# Reading a minibinder interface, side chain by side chain

The starting design is an 80-residue helical minibinder set against a Streptomyces conjugal transfer protein.

Target: MGLWLQGNGSESGSESAAQKAVRAMAPAVALPEFGERPEAVDQVRAVRSARVRPGAWSVTVAAVRRSGAQGAVVRYFRVPVLFRGGAGRQSFVVASAPAQVPGPAVQKAPASPYSAEVASGSALSSTVSEFLSAYLAGTGGAERYLAPHADVAPLGAAYRSVRTERVSATGSADGSVGADGQRVRVRVQVVARDAQGAQWPLTYALRLAARDGRWEVLALDSGLEDARVSHGGGA

Starting design: MSLEDRLLDFFFDAYDIKSEELRKRVKRMVRENKSGLSKEEKIPALVANGFIYMLFPPEGPGITEEEIERQVSNAFSFNQ

The predicted pose of the binder on its target:
């Protein structure tokens, strides 16, 4: 005997499949009137779940409505879900209509550690530009920019061409190749063009080391390794 | 058949999704769960997401196979 989902929505009248499913999920809930055009959502995602007691959950769902070029409108709904029965025979019900709730607090982003602009004519700028062009456009030869054992996962060719817009470094931004073992962290802003002509603004955080008069790429950073996160920022 | 599979079949039936290939792909995405939700949170999340989505369906030609796959992918295939 499997899961019993109550599919007892009205079989009479002209009711949509979604209305029938809502009635089955939440038989005690008054359905919205569909005589007016309902506000559509573009996507939904559970962003918080709390077990209130065994078999009872309070789930917060983000519902996103895209408004064309004006961006997204996000609403947050709390949904009470109850489960009945044991393993192999469980069923569920939505206990009530959703509650609209406030969204999570906006976190303040830390200041960027990549504050020093690297000159476009420097060896550093040239190396990172050439590397990203090879890496993103799949022209081959990206490996020649890598240090031994570099932490760089291969990427399939996704773009036709790449143009570097800006290179920024932590600390000094001289960009000349220094003594062997000198390290630098950079953020590289590029525009990549795909086969259909669309332009993609992309940002890469890289670590490099100097060796034999050249910069070599050690790793693609997460973009968060130099961020300062307060003790309260993770909650 | 698991509770997870039965819930997904309920949604597939509600949206008249007949493609067995699509059903398999969606079930795989939910089973693999790359979203950061714990194992215990998956089913309550799926119920809540489905409920809200059904209350406020997208405008246009109705709910398509591509839209269902997109919704599940957004919910279970990407970690935020």
């Amino acid at each position: 005997m499997g899961l019993w989902l109550q599919g007892n929505g009205s079989e009479s009248g002209s009711e949509s499949a979604a209305q029938k499913a809502v009635r089955a999920m939440a038989p005690a809930v008054a359905l919205p009137e569909f005589g007016e055009r309902p506000e559509a959502v573009d996507q939904v995602r559970a962003v918080r779940s709390a077990r209130v007691r065994p078999g009872a959950w309070s789930v917060t769902v983000a519902a996103v409505r895209r408004s064309g070029a004006q961006g997204a409108v996000v609403r947050y709904f709390r949904v009470p879900v109850l489960f009945r029965g044991g393993a192999g025979r469980q069923s569920f019900v939505v206990a009530s209509a959703p509650a609209q709730v406030p969204g999570p607090a906006v976190q303040k982003a830390p200041a960027s550690p990549y504050s020093a602009e690297v000159a476009s004519g420097s060896a550093l700028s040239s190396t990172v530009s050439e590397f990203l062009s090879a890496y993103l456009a799949g022209t081959g030869g990206a490996e020649r920019y890598l240090a031994p054992h570099a932490d760089v996962a291969p990427l399939g060719a996704a773009y036709r061409s790449v143009r570097t817009e800006r290179v920024s470094a932590t600390g000094s931004a001289d960009g000349s190749v220094g003594a062997d073992g000198q390290r630098v962290r950079v953020r590289v802003q590029v525009v990549a063009r795909d086969a259909q002509g669309a332009q993609w603004p992309l940002t890469y955080a890289l670590r490099l080391a100097a060796r034999d008069g050249r910069w070599e790429v050690l790793a693609l950073d997460s973009g968060l390794e130099d961020a300062r996160v307060s003790h309260g920022g993770g909650a | 058949m698991s509770l997870e599979d039965r819930l997904l079949d309920f949604f597939f039936d509600a949206y008249d999704i007949k493609s067995e290939e699509l059903r398999k792909r969606v079930k795989r995405m939910v089973r693999e769960n790359k979203s950061g939700l714990s194992k215990e949170e998956k089913i309550p999340a799926l119920v809540a997401n489905g409920f809200i989505y059904m209350l406020f369906p997208p405008e246009g030609p109705g709910i398509t196979e591509e839209e269902i796959e997109r919704q599940v992918s957004n919910a279970f295939s990407f970690n935020q």

The binder's third helix lies along a largely hydrophobic target surface that includes Trp57, Val59, Val79 and Phe83. Its first helix meets the target's Met25 and Phe92, while its fourth helix and tail follow target residues 42 to 45.

All structures and outcomes here come from a model's predictions, not from measurement. Each step makes substitutions in the binder, starting from the template, the best design so far.

## 1. Positions 51 and 53

Phe51 rests in a hydrophobic patch around the target's Met25, and Tyr53 touches its Val41 and Val44. What follows from phenylalanine 51 to tyrosine with tyrosine 53 to phenylalanine?

Prediction: Binding is essentially unchanged, and the template stays. Both rings lose some contacts, but Tyr51 keeps the target's Met25 and Phe53 its Val44, which may suffice.

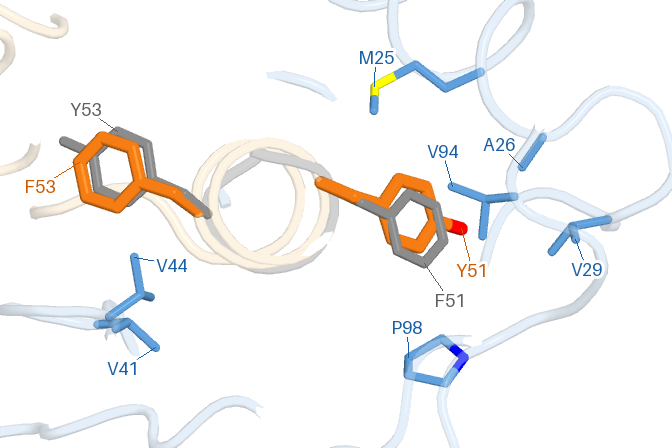
Phenylalanine 51 to tyrosine and tyrosine 53 to phenylalanine near target Met25 and Val44, with old side chains gray, new ones orange and target residues blue. These views use one predicted model apiece and draw its polar contacts as dashes; the text counts only contacts that most of the models share.

## 2. Position 71

Gln71 hydrogen-bonds to the target backbone at Asp42 and Val44. How does glutamine 71 to tyrosine fare?

Prediction: The substitution is expected to hurt. Tyrosine only leans on the target's Val44, probably a poor trade for two hydrogen bonds.

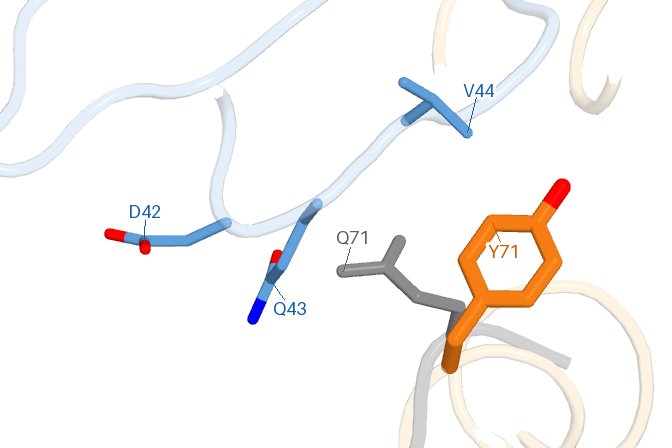
Glutamine 71 to tyrosine beside target Asp42, Gln43 and Val44.

## 3. Positions 44 and 78

Pro44 touches the target's Trp57 and Phe83, and the backbone of Phe78 bonds to its Arg45. What about proline 44 to alanine with phenylalanine 78 to isoleucine?

Prediction: Predicted affinity rises, and this becomes the template. Ala44 adds the target's Val81, while Ile78 lies along its Ala46, Val47 and Arg48. Removing a helical proline and fitting the tail better could each contribute.

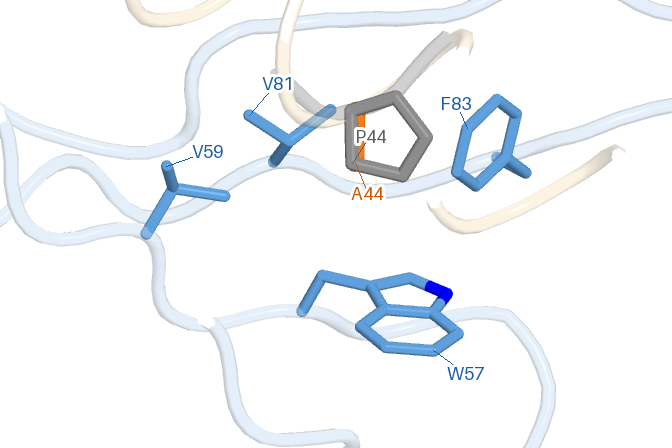
Proline 44 to alanine among target Trp57, Val81 and Phe83.

## 4. Positions 51 and 78

Phe51 sits by the target's Met25, and Ile78 along its residues 46 to 48. What comes of phenylalanine 51 to tyrosine with isoleucine 78 to phenylalanine?

Prediction: The variant is inferior by the score. Both residues keep their partners and Phe78 adds the target's Ser49, so the contacts offer no explanation.

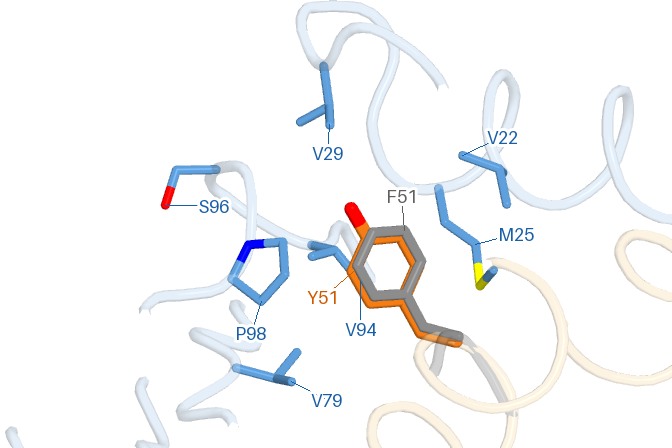
Phenylalanine 51 to tyrosine near target Val22, Met25 and Val94.

## 5. Positions 43, 49 and 78

Ile43 touches the target's Phe83, Asn49 bonds to its Ala46 backbone, and Ile78 covers its Val47. What if we combine isoleucine 43 to glutamate, asparagine 49 to phenylalanine and isoleucine 78 to arginine?

Prediction: Predicted binding is greatly reduced. Glu43 puts charge against the target's Phe83, Phe49 loses the hydrogen bond, and Arg78 finds no stable partner. Any of these could be costly.

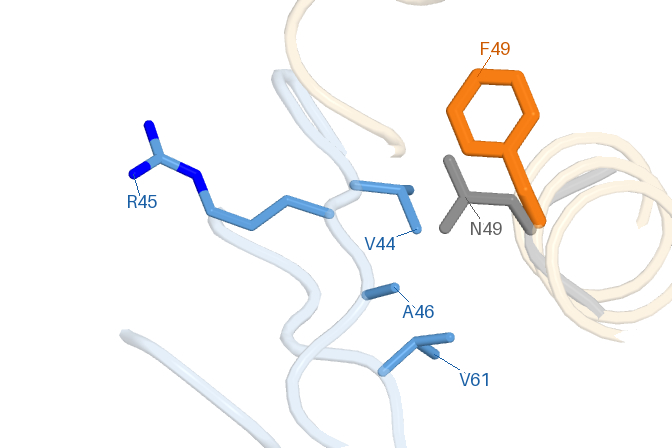
Asparagine 49 to phenylalanine beside target Val44, Arg45 and Ala46.

## 6. Positions 41 and 48

Glu41 hydrogen-bonds to the target's Ser49, and Ala48 nestles against its Val59 and Val79. How do glutamate 41 to arginine and alanine 48 to glutamine fare?

Prediction: The pair is predicted to be very harmful, and the model cannot place the binder reliably. Glutamine may be too large and polar between the valines, though the charge reversal could also matter.

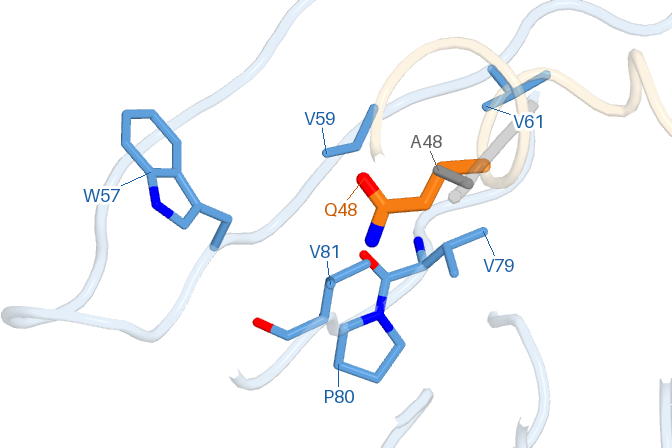
Alanine 48 to glutamine, laid onto the template's pose near target Val59 and Val79.

## 7. Position 74

Asn74 hydrogen-bonds with the target's Val44, Arg45 and Ala46. What does asparagine 74 to glutamine do?

Prediction: Predicted affinity falls. Gln74 only grazes the target's Arg45, suggesting that one extra carbon puts the amide out of register.

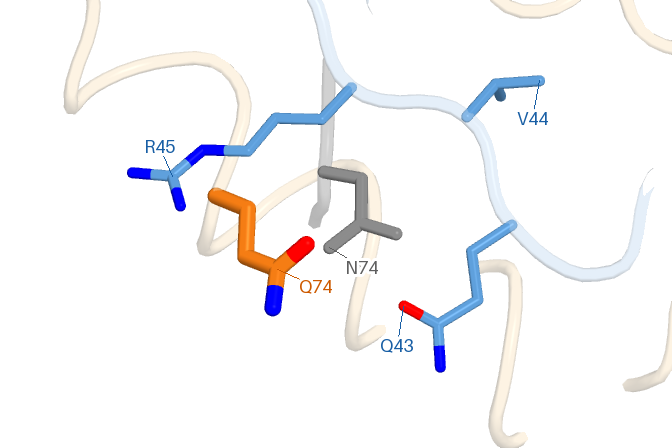
Asparagine 74 to glutamine beside target Gln43, Val44 and Arg45.

## 8. Positions 11, 17 and 51

Phe11 and Phe51 both touch the target's Met25, and Ile17 meets its Leu3. What follows from phenylalanine 11 to aspartate, isoleucine 17 to tyrosine and phenylalanine 51 to asparagine?

Prediction: The variant is far inferior by the score, with no trustworthy binding arrangement. Replacing two rings with small polar groups plausibly strips the hydrophobic cover from the target's Met25.

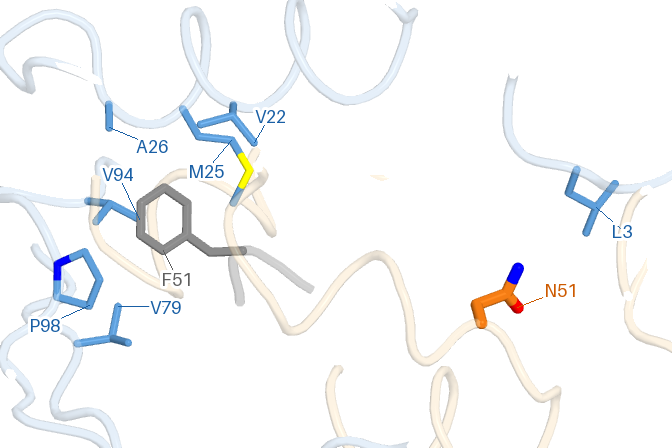
Phenylalanine 51 to asparagine, laid onto the template's pose near target Val22, Met25 and Val94.

## 9. Position 78

Ile78 lies along the target's Ala46, Val47 and Arg48. What about isoleucine 78 to lysine alone?

Prediction: It is expected to hurt. Lysine merely brushes the target's Val47, so a flexible, charged chain seems to fit less well than a compact, branched hydrocarbon.

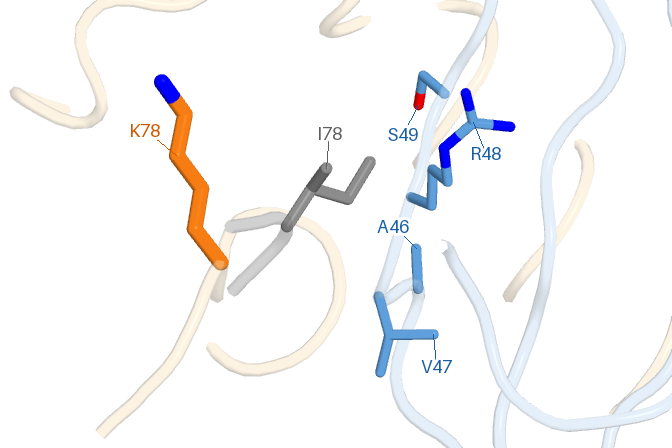
Isoleucine 78 to lysine beside target Ala46, Val47 and Arg48.

## 10. Positions 52, 55 and 78

Ile52 sits among the target's Val61, Phe77 and Val79, Leu55 touches its Val22 and Pro98, and Ile78 covers its Val47. What comes of isoleucine 52 to proline, leucine 55 to methionine and isoleucine 78 to threonine?

Prediction: Predicted affinity falls steeply, and the binder's placement becomes uncertain. Proline could distort the central helix, but its effect is not isolated.

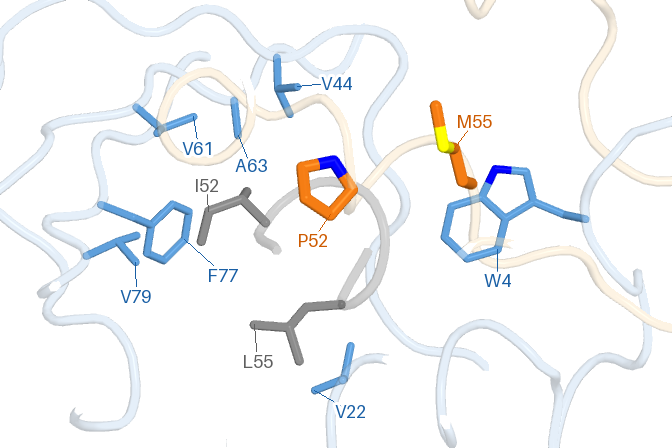
Isoleucine 52 to proline and leucine 55 to methionine, laid onto the template's pose near target Val22, Val61 and Phe77.

## 11. Position 50

Gly50, in the third helix, has no lasting contact with the target. What does glycine 50 to isoleucine do?

Prediction: The substitution is predicted to be helpful and enters the template. Ile50 only skims the target's Met25, so the gain may come from steadying the helix by replacing a flexible glycine.

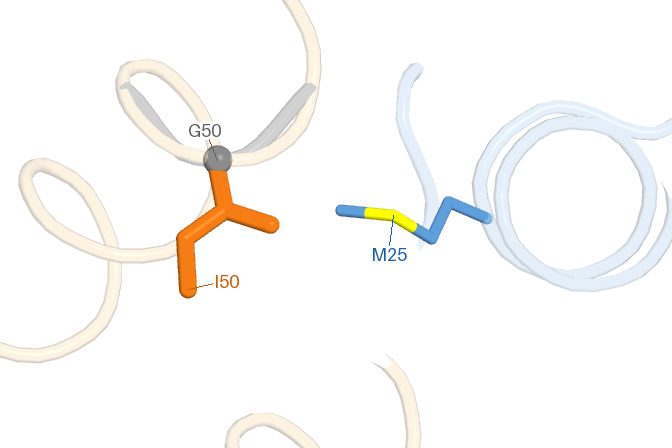
Glycine 50 to isoleucine near target Met25.

## 12. Position 54

Met54 touches the target's Ala21 and Val22. How does methionine 54 to leucine fare?

Prediction: It is predicted to be harmless but brings no gain, so methionine stays. Leu54 shifts to the target's Ala18 while binder Leu55 picks up its Val22, perhaps an even exchange.

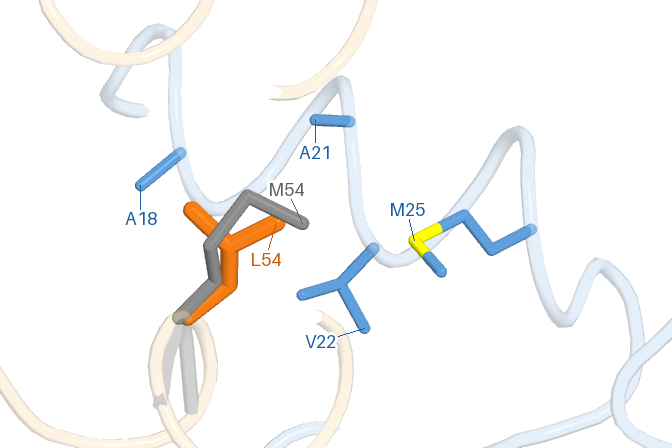
Methionine 54 to leucine beside target Ala18, Ala21 and Val22.

## 13. Positions 10, 51 and 57

Phe10 grazes the target's Ala21, Phe51 sits by its Met25, and Pro57 touches its Phe34, Pro38 and Glu39. What if we combine phenylalanine 10 to leucine, phenylalanine 51 to tyrosine and proline 57 to asparagine?

Prediction: Predicted binding is improved, and all three join the template. Leu10 settles against the target's Ala21 and Met25, Asn57 bonds to its Val41 backbone, and Tyr51 keeps Met25 but loses Val79 and Pro98. The new packing and hydrogen bond are plausible causes, though no substitution can take sole credit.

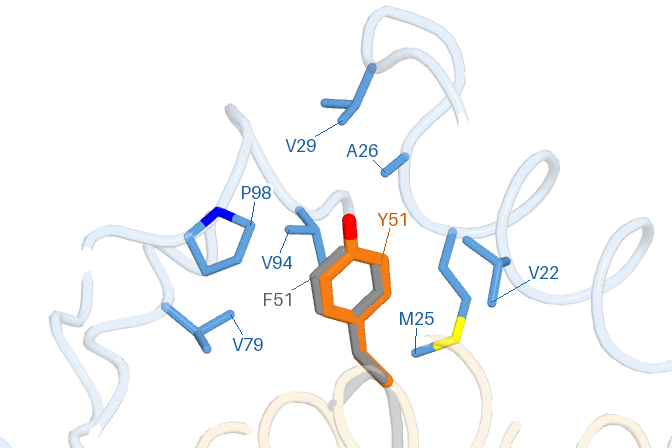
Phenylalanine 51 to tyrosine near target Val22, Met25, Ala26 and Val94.

## 14. Position 74

Asn74 bonds to the target backbone at Val44 and Ala46. What about asparagine 74 to methionine?

Prediction: It is expected to hurt badly. Met74 rests on the target's Gln43 and Arg45 without those bonds. As with glutamine, the likely loss is a short amide's precise fit.

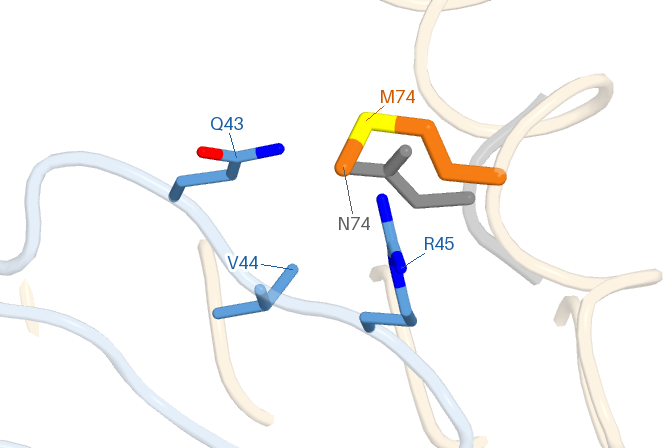
Asparagine 74 to methionine beside target Gln43, Val44 and Arg45.

## 15. Position 40

Glu40 touches the target's Trp57 and Phe83 and hydrogen-bonds to the tryptophan. What does glutamate 40 to isoleucine do?

Prediction: Predicted affinity falls sharply. Ile40 touches both rings but cannot make the bond, and binder Leu3 slips off the target's Phe83 and Phe92. Packing alone seems insufficient here.

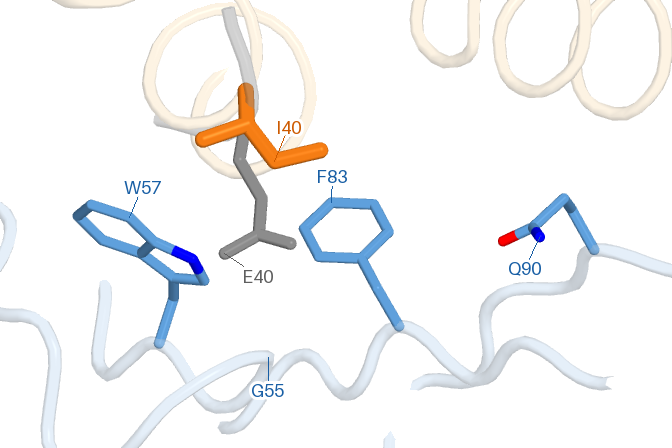
Glutamate 40 to isoleucine beside target Trp57 and Phe83.

## What this target wants

The best design comes from step 13 and is far superior to the start by the score, with a confidently modelled interface. It carries forward Leu10, Ala44, Ile50, Tyr51, Asn57 and Ile78.

Final design: MSLEDRLLDLFFDAYDIKSEELRKRVKRMVRENKSGLSKEEKIAALVANIYIYMLFNPEGPGITEEEIERQVSNAFSINQ

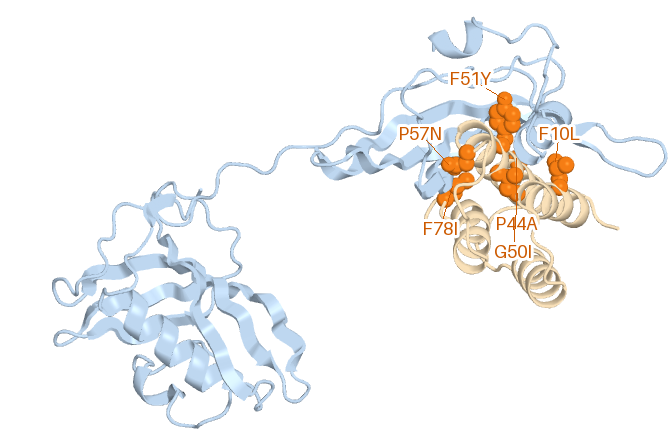
The final complex, with the target pale blue, the binder pale orange and side chains that differ from the start as orange spheres.

The predictions favor a hydrophobic face on the binder's third helix: small residues at 44 and 48, a branched one at 52, an aromatic ring at 51, and isoleucine over glycine at 50. Leu10 and Asn57 suit the best design too, although most of these preferences rest on combined substitutions.

Single substitutions give firmer guidance. They favor binder Glu40 bonding to the target's Trp57, Gln71 and Asn74 bonding to its backbone around Val44, and isoleucine over lysine at 78. Position 54 accepts methionine or leucine.

The predictions argue against trading those hydrogen bonds for hydrophobic bulk or lengthening the side chain at 74. More tentatively, they disfavor charged or small polar groups on the hydrophobic face and proline within the central helix.